The binder, a nanobody, covered a surface of the Mycobacteriaceae DUF4242 domain-containing protein where an acid-rich helix lay beside a largely hydrophobic strand. All structures and effects described here were computed rather than measured.

Target sequence: MAETGAEPTCYLAEWYLPELTEDSVDDLVARLDAAAAVVTDEGTPIRLLVTLSVPTDEVLYGVFNANSRDVVSRTCLAAGAPHQRLSDEIGTRIRLTHP

Starting nanobody: QVQLQESGGGLVQPGSSLRLSCAASGFPFDDYNMHWVRQAPGKGPEWVSIIYSVLGLTNYATSVKGRFSISRDNPSKTLYLQMNSLRPEDSAVYYCARSRGPRLIIIGGRGRIAYRGQGTQVTVSS

A model of the two together, with the target as the first chain:
């Protein structure tokens, strides 16, 4: 797969959630969106582009667009959702509905 | 406030096609997974199809797979259901519905519905 225009500022956050339910995922996404909005309103751009829930593996993934890993980690912490893992500068081939 | 308005229902013969539309407003349409749900007289609601906000992914109930096609047009904030090879058992009120949260993909599931419209009647009879 050819590397084409992948944005170097995408970060993959992982949460290991033993009791992954639809309600708990919806709540987490809402908290992450709210925290991202606050951080962005304060002048530091960050967006949660997509969340992928894999209940059989008890894991939630989130892809962020941000200027640094520190911004992503701070946003997750503010949401009460510190990630277990954060992968820096990931290459992505995702067709987004909001550029 | 979230508004969903279905249209395109009607009375048709078996084997016919219909295209349902759903006009959405009051929320960032592009961010949300959208569903079709139907309810036949005397029965509970039956989930029909989902189209995700991300990646254009779709899924269908086994009863309609291969005959129905869900699509969306984000610029016009419109959801569609193309129904082909209609059968009498497809007769129902069809509802457009929005997911509870935005930009979420669930492997092995479809997520919760938070809002639905008023519905459009589809009747298939000879």
């Amino acid at each position: 797969m050819a590397e084409t225009g992948a944005e170097p500022t995408c970060y993959l956050a992982e949460w290991y959630l033993p009791e992954l339910t639809e309600d708990s995922v919806d709540d987490l996404v809402a908290r992450l969106d709210a925290a991202a909005a606050v951080v962005t309103d304060e002048g530091t751009p960050i967006r949660l582009l997509v969340t992928l829930s894999v209940p059989t593996d008890e894991v939630l993934y989130g892809v962020f667009n941000a200027n640094s890993r520190d911004v992503v980690s701070r946003t997750c912490l503010a949401a009460g959702a510190p990630h277990q893992r954060l992968s820096d500068e990931i290459g992505t081939r995702i067709r987004l509905t909001h550029p | 406030q979230v508004q969903l308005q279905e249209s395109g229902g009607g009375l048709v013969q078996p084997g016919s096609s219909l295209r349902l539309s759903c006009a959405a407003s009051g929320f960032p349409f592009d961010d949300y997974n959208m569903h079709w749900v139907r309810q036949a007289p005397g029965k509970g609601p039956e989930w029909v199809s989902i189209i995700y906000s991300v990646l254009g992914l779709t899924n269908y109930a086994t009863s309609v797979k291969g005959r129905f096609s869900i699509s969306r047009d984000n610029p016009s904030k419109t959801l569609y259901l193309q129904m082909n090879s209609l059968r009498p058992e497809d007769s129902a009120v069809y509802y457009c519905a929005r997911s509870r949260g935005p930009r979420l993909i669930i492997i092995g599931g479809r997520g919760r519905i938070a809002y639905r419209g008023q519905g459009t009647q589809v009747t298939v009879s000879s």

Residues were numbered sequentially along each chain, without an antibody scheme. The binder's CDR3 loop paired backbone to backbone with Thr51 and Ser53 of the target strand, while its arginines reached the helix. Each round mutated the parent, the best design so far, which was replaced only by an improved variant.

## Round 1

The mutations S99G, R100E and I106T, all in CDR3, were predicted to reduce affinity, and the variant had no reliable pose. Binder Ser99 had made no steady contact, Ile106 had rested on target Ser53 and Pro55, and Arg100 had formed salt bridges with target Asp23 and Asp26. A glutamate there was probably repelled.

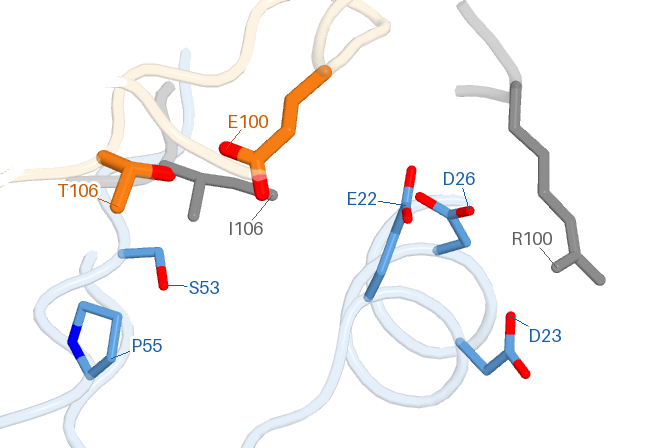
I106T and R100E near target Asp23, Asp26, Ser53 and Pro55, with old side chains gray, new ones orange and target residues blue. In every panel, a dashed line is a polar contact in that particular model; a bond that most other predictions lack is treated as absent in the text.

## Round 2

With D31K, I105T and R112Q, predicted target engagement fell far below the parent's. Binder Asp31, in CDR1, had lacked steady contacts, but Ile105 had packed against target Val50 and Leu52, and Arg112 had paired with target Glu22 and Asp23. Losing both hydrophobic surface and a complementary charge may explain why no dependable pose emerged.

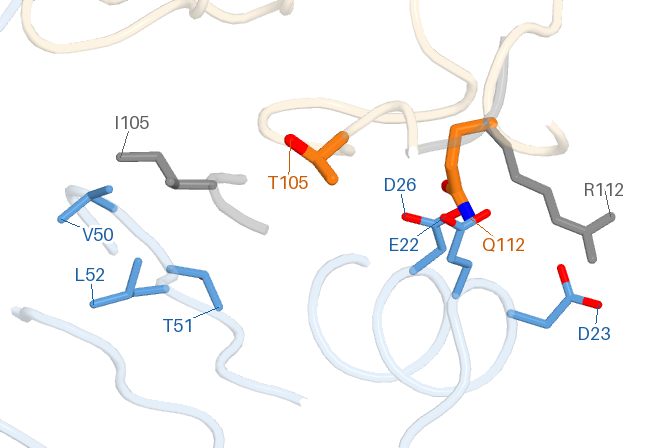
I105T and R112Q, overlaid on the parent's pose, near target Glu22, Asp23, Val50 and Leu52.

## Round 3

The modelled interaction of the D30R, D31S and G101S variant benefited greatly. Binder Gly101 had only grazed target Asp26, whereas serine hydrogen-bonded to it and packed against Val29 on the same helix. Neither CDR1 position made steady contact before or after. The small hydroxyl-bearing side chain at 101 was thus a plausible cause, although it was not tested alone. This variant became the parent.

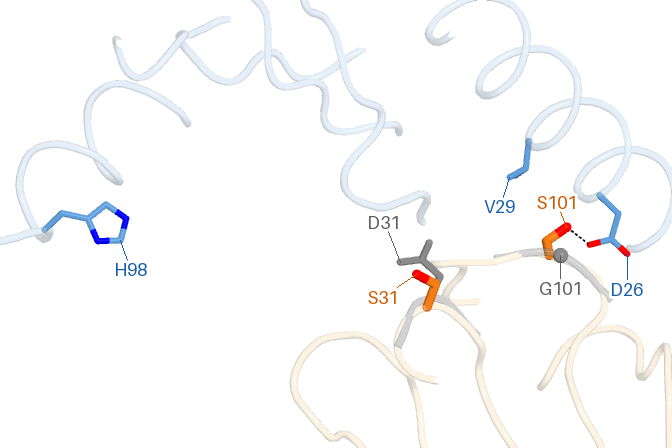
G101S and D31S, with target Asp26, Val29 and His98.

## Round 4

V54D, P102N and G111K were expected to make the binder far inferior to the parent. Binder Val54, in CDR2, had packed against target Val50; Pro102 had brushed target Val29 and Asp33; and Gly111 had made a backbone hydrogen bond to target Glu22. The new pose was uncertain, but a carboxylate seemed ill suited to a nonpolar contact.

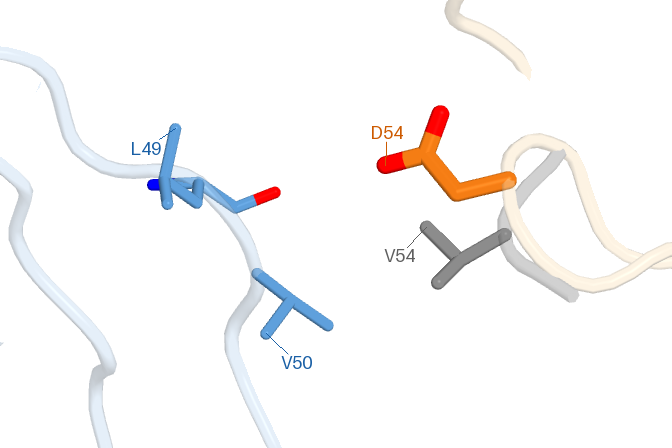
V54D, overlaid on the parent's pose, beside target Leu49 and Val50.

## Round 5

The G56N, S101F and L104S variant was predicted to have much lower affinity and could not be placed reliably. Binder Gly56, in CDR2, had made no steady contact. Phenylalanine removed the hydroxyl that had bonded to target Asp26, while serine probably could not replace leucine's packing against target Val25 and Thr51.

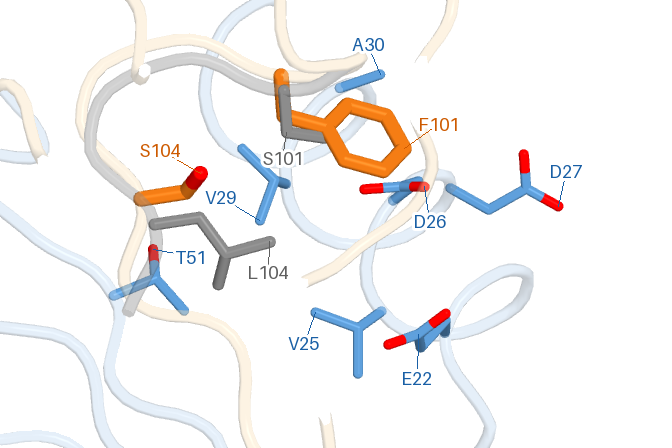
S101F and L104S, overlaid on the parent's pose, near target Val25, Asp26, Val29 and Thr51.

## Round 6

As for R100G, I105L and G111R, predicted binding became much worse, with no settled pose. In this parent, Arg100 had formed salt bridges with target Asp23 and Asp27, which glycine could not supply. Leucine changed the branching against the strand, and arginine may have disturbed the backbone bond from binder Gly111 to target Glu22.

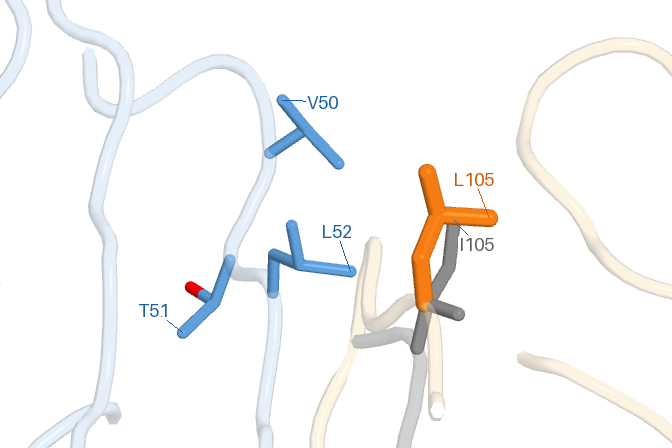
I105L beside target Val50, Thr51 and Leu52.

## Round 7

S101H, I105W and G111Y were computed to reduce affinity sharply. They put rings where the parent had met target Asp26 and Val29, Val50 and Leu52, and Glu22, respectively. Crowding was a reasonable inference, though no trustworthy pose was available to confirm it.

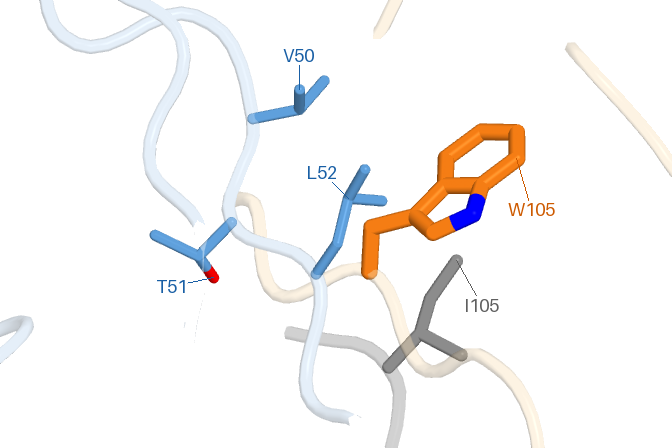
I105W beside target Val50, Thr51 and Leu52.

## Round 8

With R100W, S101R and I107Y, modelled engagement was greatly reduced and the placement became uncertain. The binder lost the charge of Arg100 and the hydroxyl of Ser101, both directed at the acidic helix, and an arginine one position along did not rescue it. Tyrosine may also have fitted poorly where binder Ile107 had lain against target Leu52 and Val54.

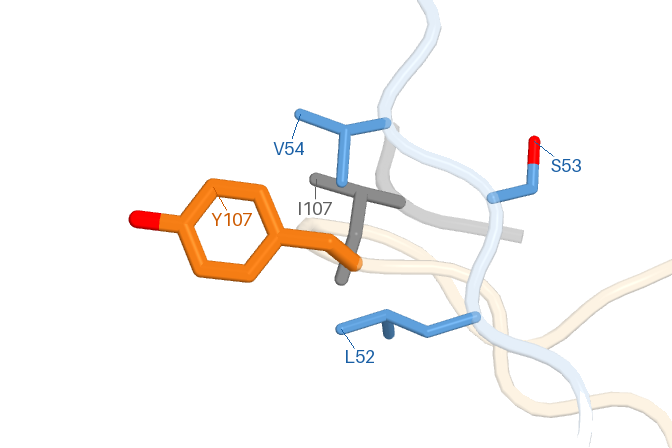
I107Y beside target Leu52, Ser53 and Val54.

## Round 9

The predicted interaction of the R103S, I105L and I106H variant suffered badly, leaving no reliable pose. Binder Arg103 had linked helix and strand, forming a salt bridge with target Asp33, bonding to the Leu48 backbone and packing against Leu49. Serine was presumably too short to do this, and the other mutations reshaped side chains lying along the strand.

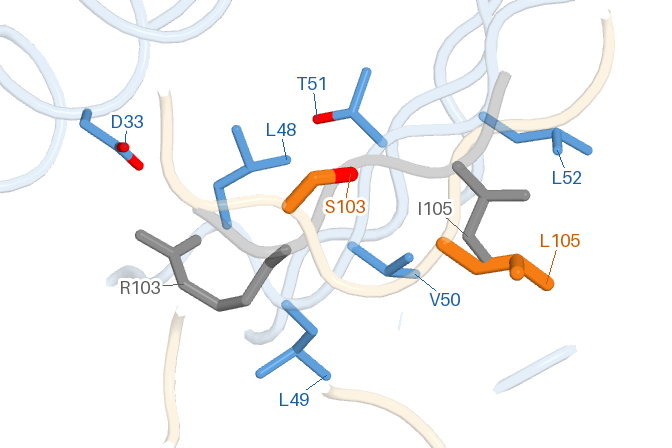
I105L and R103S, overlaid on the parent's pose, near target Asp33, Leu48, Val50 and Leu52.

## Round 10

I106L, G111L and R112K were expected to leave the binder much weaker than the parent. Two changes were conservative, affecting the packing against target Ser53 and Pro55 and the salt bridge to target Asp23. Replacing the flexible glycine beside target Glu22 may have mattered more, but without a dependable pose the contacts could not settle this.

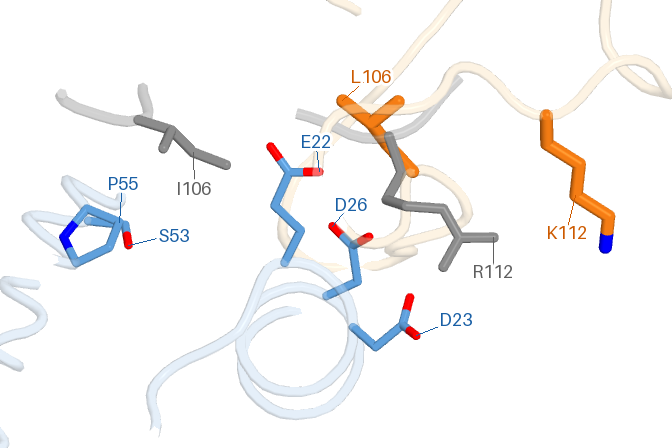
I106L and R112K, overlaid on the parent's pose, near target Glu22, Asp23, Ser53 and Pro55.

## Round 11

The Y52N, L104S and I106T variant had far lower computed affinity and no well-defined pose. Binder Tyr52, in CDR2, had made no steady contact, while both CDR3 mutations trimmed hydrophobic side chains at the interface. As in round 5, lost packing against target Val25 and Thr51 was a possible cause.

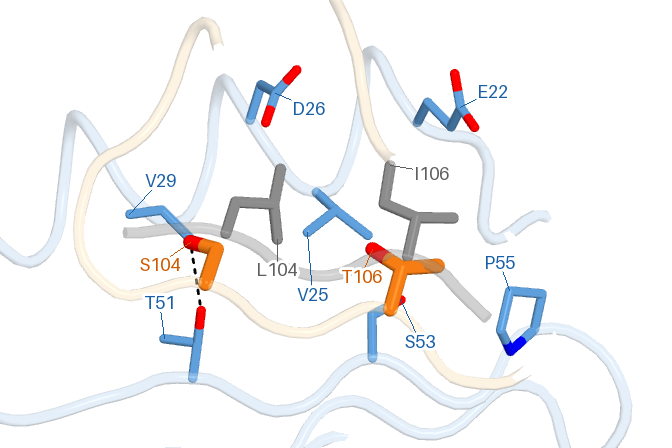
I106T and L104S near target Val25, Thr51, Ser53 and Pro55.

## Round 12

With S101G, R103S and R110K, predicted binding deteriorated greatly. Binder Arg110 had only skimmed target Glu22, so the absence of a reliable pose more probably reflected removal of the side chains that had engaged target Asp26 and Asp33.

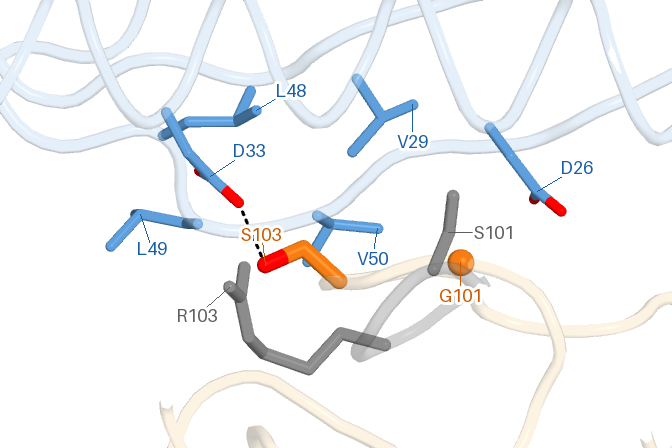
R103S and S101G near target Asp26, Val29, Asp33 and Leu48.

## Round 13

S101L, I106T and I107F were predicted to cut affinity severely, and the pose was unresolved. Leucine could not reproduce serine's hydrogen bond to target Asp26, threonine offered less bulk to target Pro55, and phenylalanine may have been too large against target Leu52 and Val54. Their contributions could not be separated.

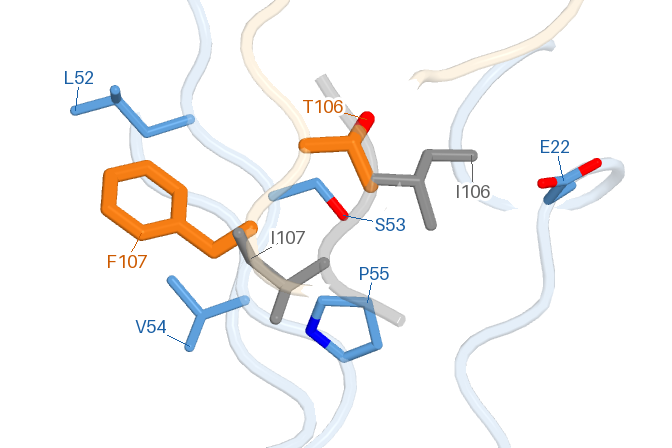
I107F and I106T beside target Leu52, Ser53, Val54 and Pro55.

## Round 14

The effect of S101N, R103V and L104Y on modelled engagement was a large reduction, with no secure placement. Valine could not form the salt bridge to target Asp33, while asparagine and tyrosine perhaps crowded the sites at target Asp26 and Val25, respectively.

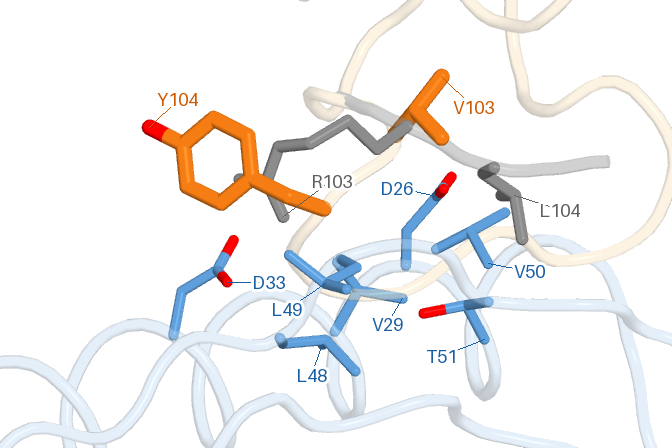
R103V and L104Y, overlaid on the parent's pose, near target Val29, Asp33, Leu48 and Thr51.

## Round 15

For S101Y, L104K and I105F, the computed interaction suffered heavily. Lysine brought charge to a position that had packed against target Val25, and aromatic rings replaced smaller groups facing target Asp26 and Val50. Mismatches of polarity and size could both account for the uncertain pose.

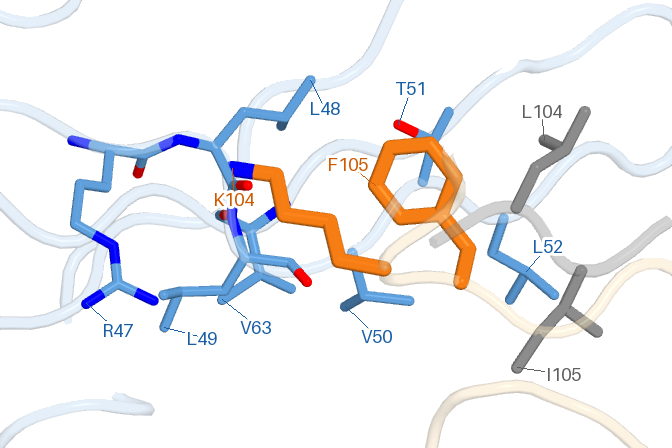
I105F and L104K, overlaid on the parent's pose, near target Val50, Thr51 and Leu52.

## Round 16

R30D, S99G and I106T were predicted to make the binder superior to the parent, and all three were carried forward. Binder positions 30 and 99 made no steady contact before or after, and Thr106 packed against target Ser53 and Pro55 as the similarly branched isoleucine had. The contacts therefore did not explain the gain. The result did suggest that earlier losses involving I106T owed more to accompanying mutations, such as R100E in round 1.

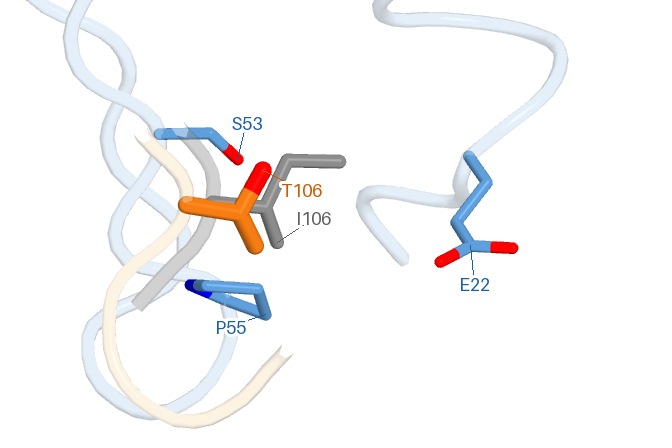
I106T with target Glu22, Ser53 and Pro55.

## Round 17

The R103Y, I105T and T106D variant was predicted to have far lower affinity and lacked a dependable pose. It removed the charge paired with target Asp33, reduced the hydrophobic surface offered to target Val50 and Leu52, and introduced an acid near target Pro55. Any of these could have contributed.

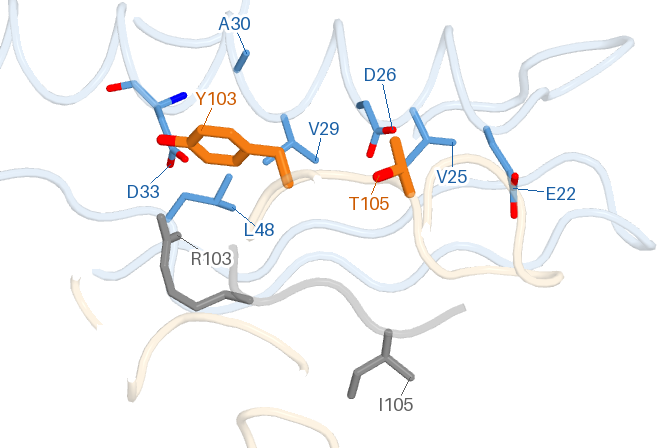
R103Y and I105T, overlaid on the parent's pose, with target Val25, Val29, Asp33 and Leu48.

## The resulting interface

The best design came from round 16. It differed from the start by D31S, S99G, G101S and I106T, had a confidently modelled interface and was predicted to bind far better.

Final nanobody: QVQLQESGGGLVQPGSSLRLSCAASGFPFDSYNMHWVRQAPGKGPEWVSIIYSVLGLTNYATSVKGRFSISRDNPSKTLYLQMNSLRPEDSAVYYCARGRSPRLITIGGRGRIAYRGQGTQVTVSS

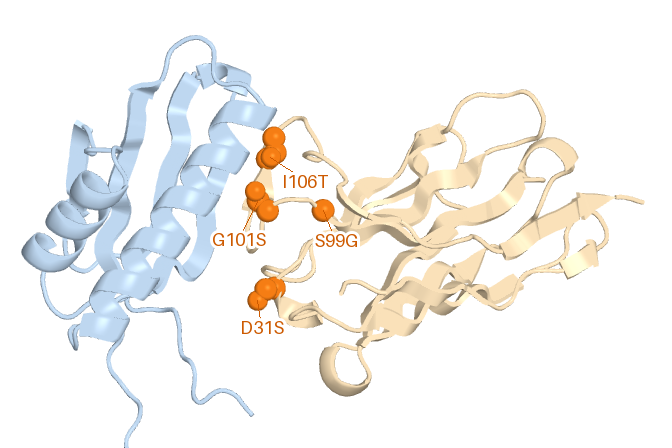
The final complex, with the target pale blue, the binder pale orange and side chains differing from the start as orange spheres.

Because mutations came in groups, preferences at single positions remained inferences. The predictions favored a CDR3 that paired with the target strand through the backbones of binder residues 103, 105 and 107. Aliphatic side chains at Leu104, Ile105 and Ile107, supported by Val54 of CDR2, supplied the packing, and binder position 106 accepted threonine or isoleucine.

Toward the acidic helix, the predictions favored a small hydrogen-bond donor, serine, at binder position 101, arginines at 103 and 112 for target Asp33 and Asp23, and glycine at 111. Binder Arg100 was also retained, although in the final model it only packed against target Asp26. They disfavored variants with bulky residues at binder positions 101 or 111, aromatic or polar replacements of the aliphatic contacts at 104, 105 and 107, acids at 54, 100 or 106, or loss of the interface arginines.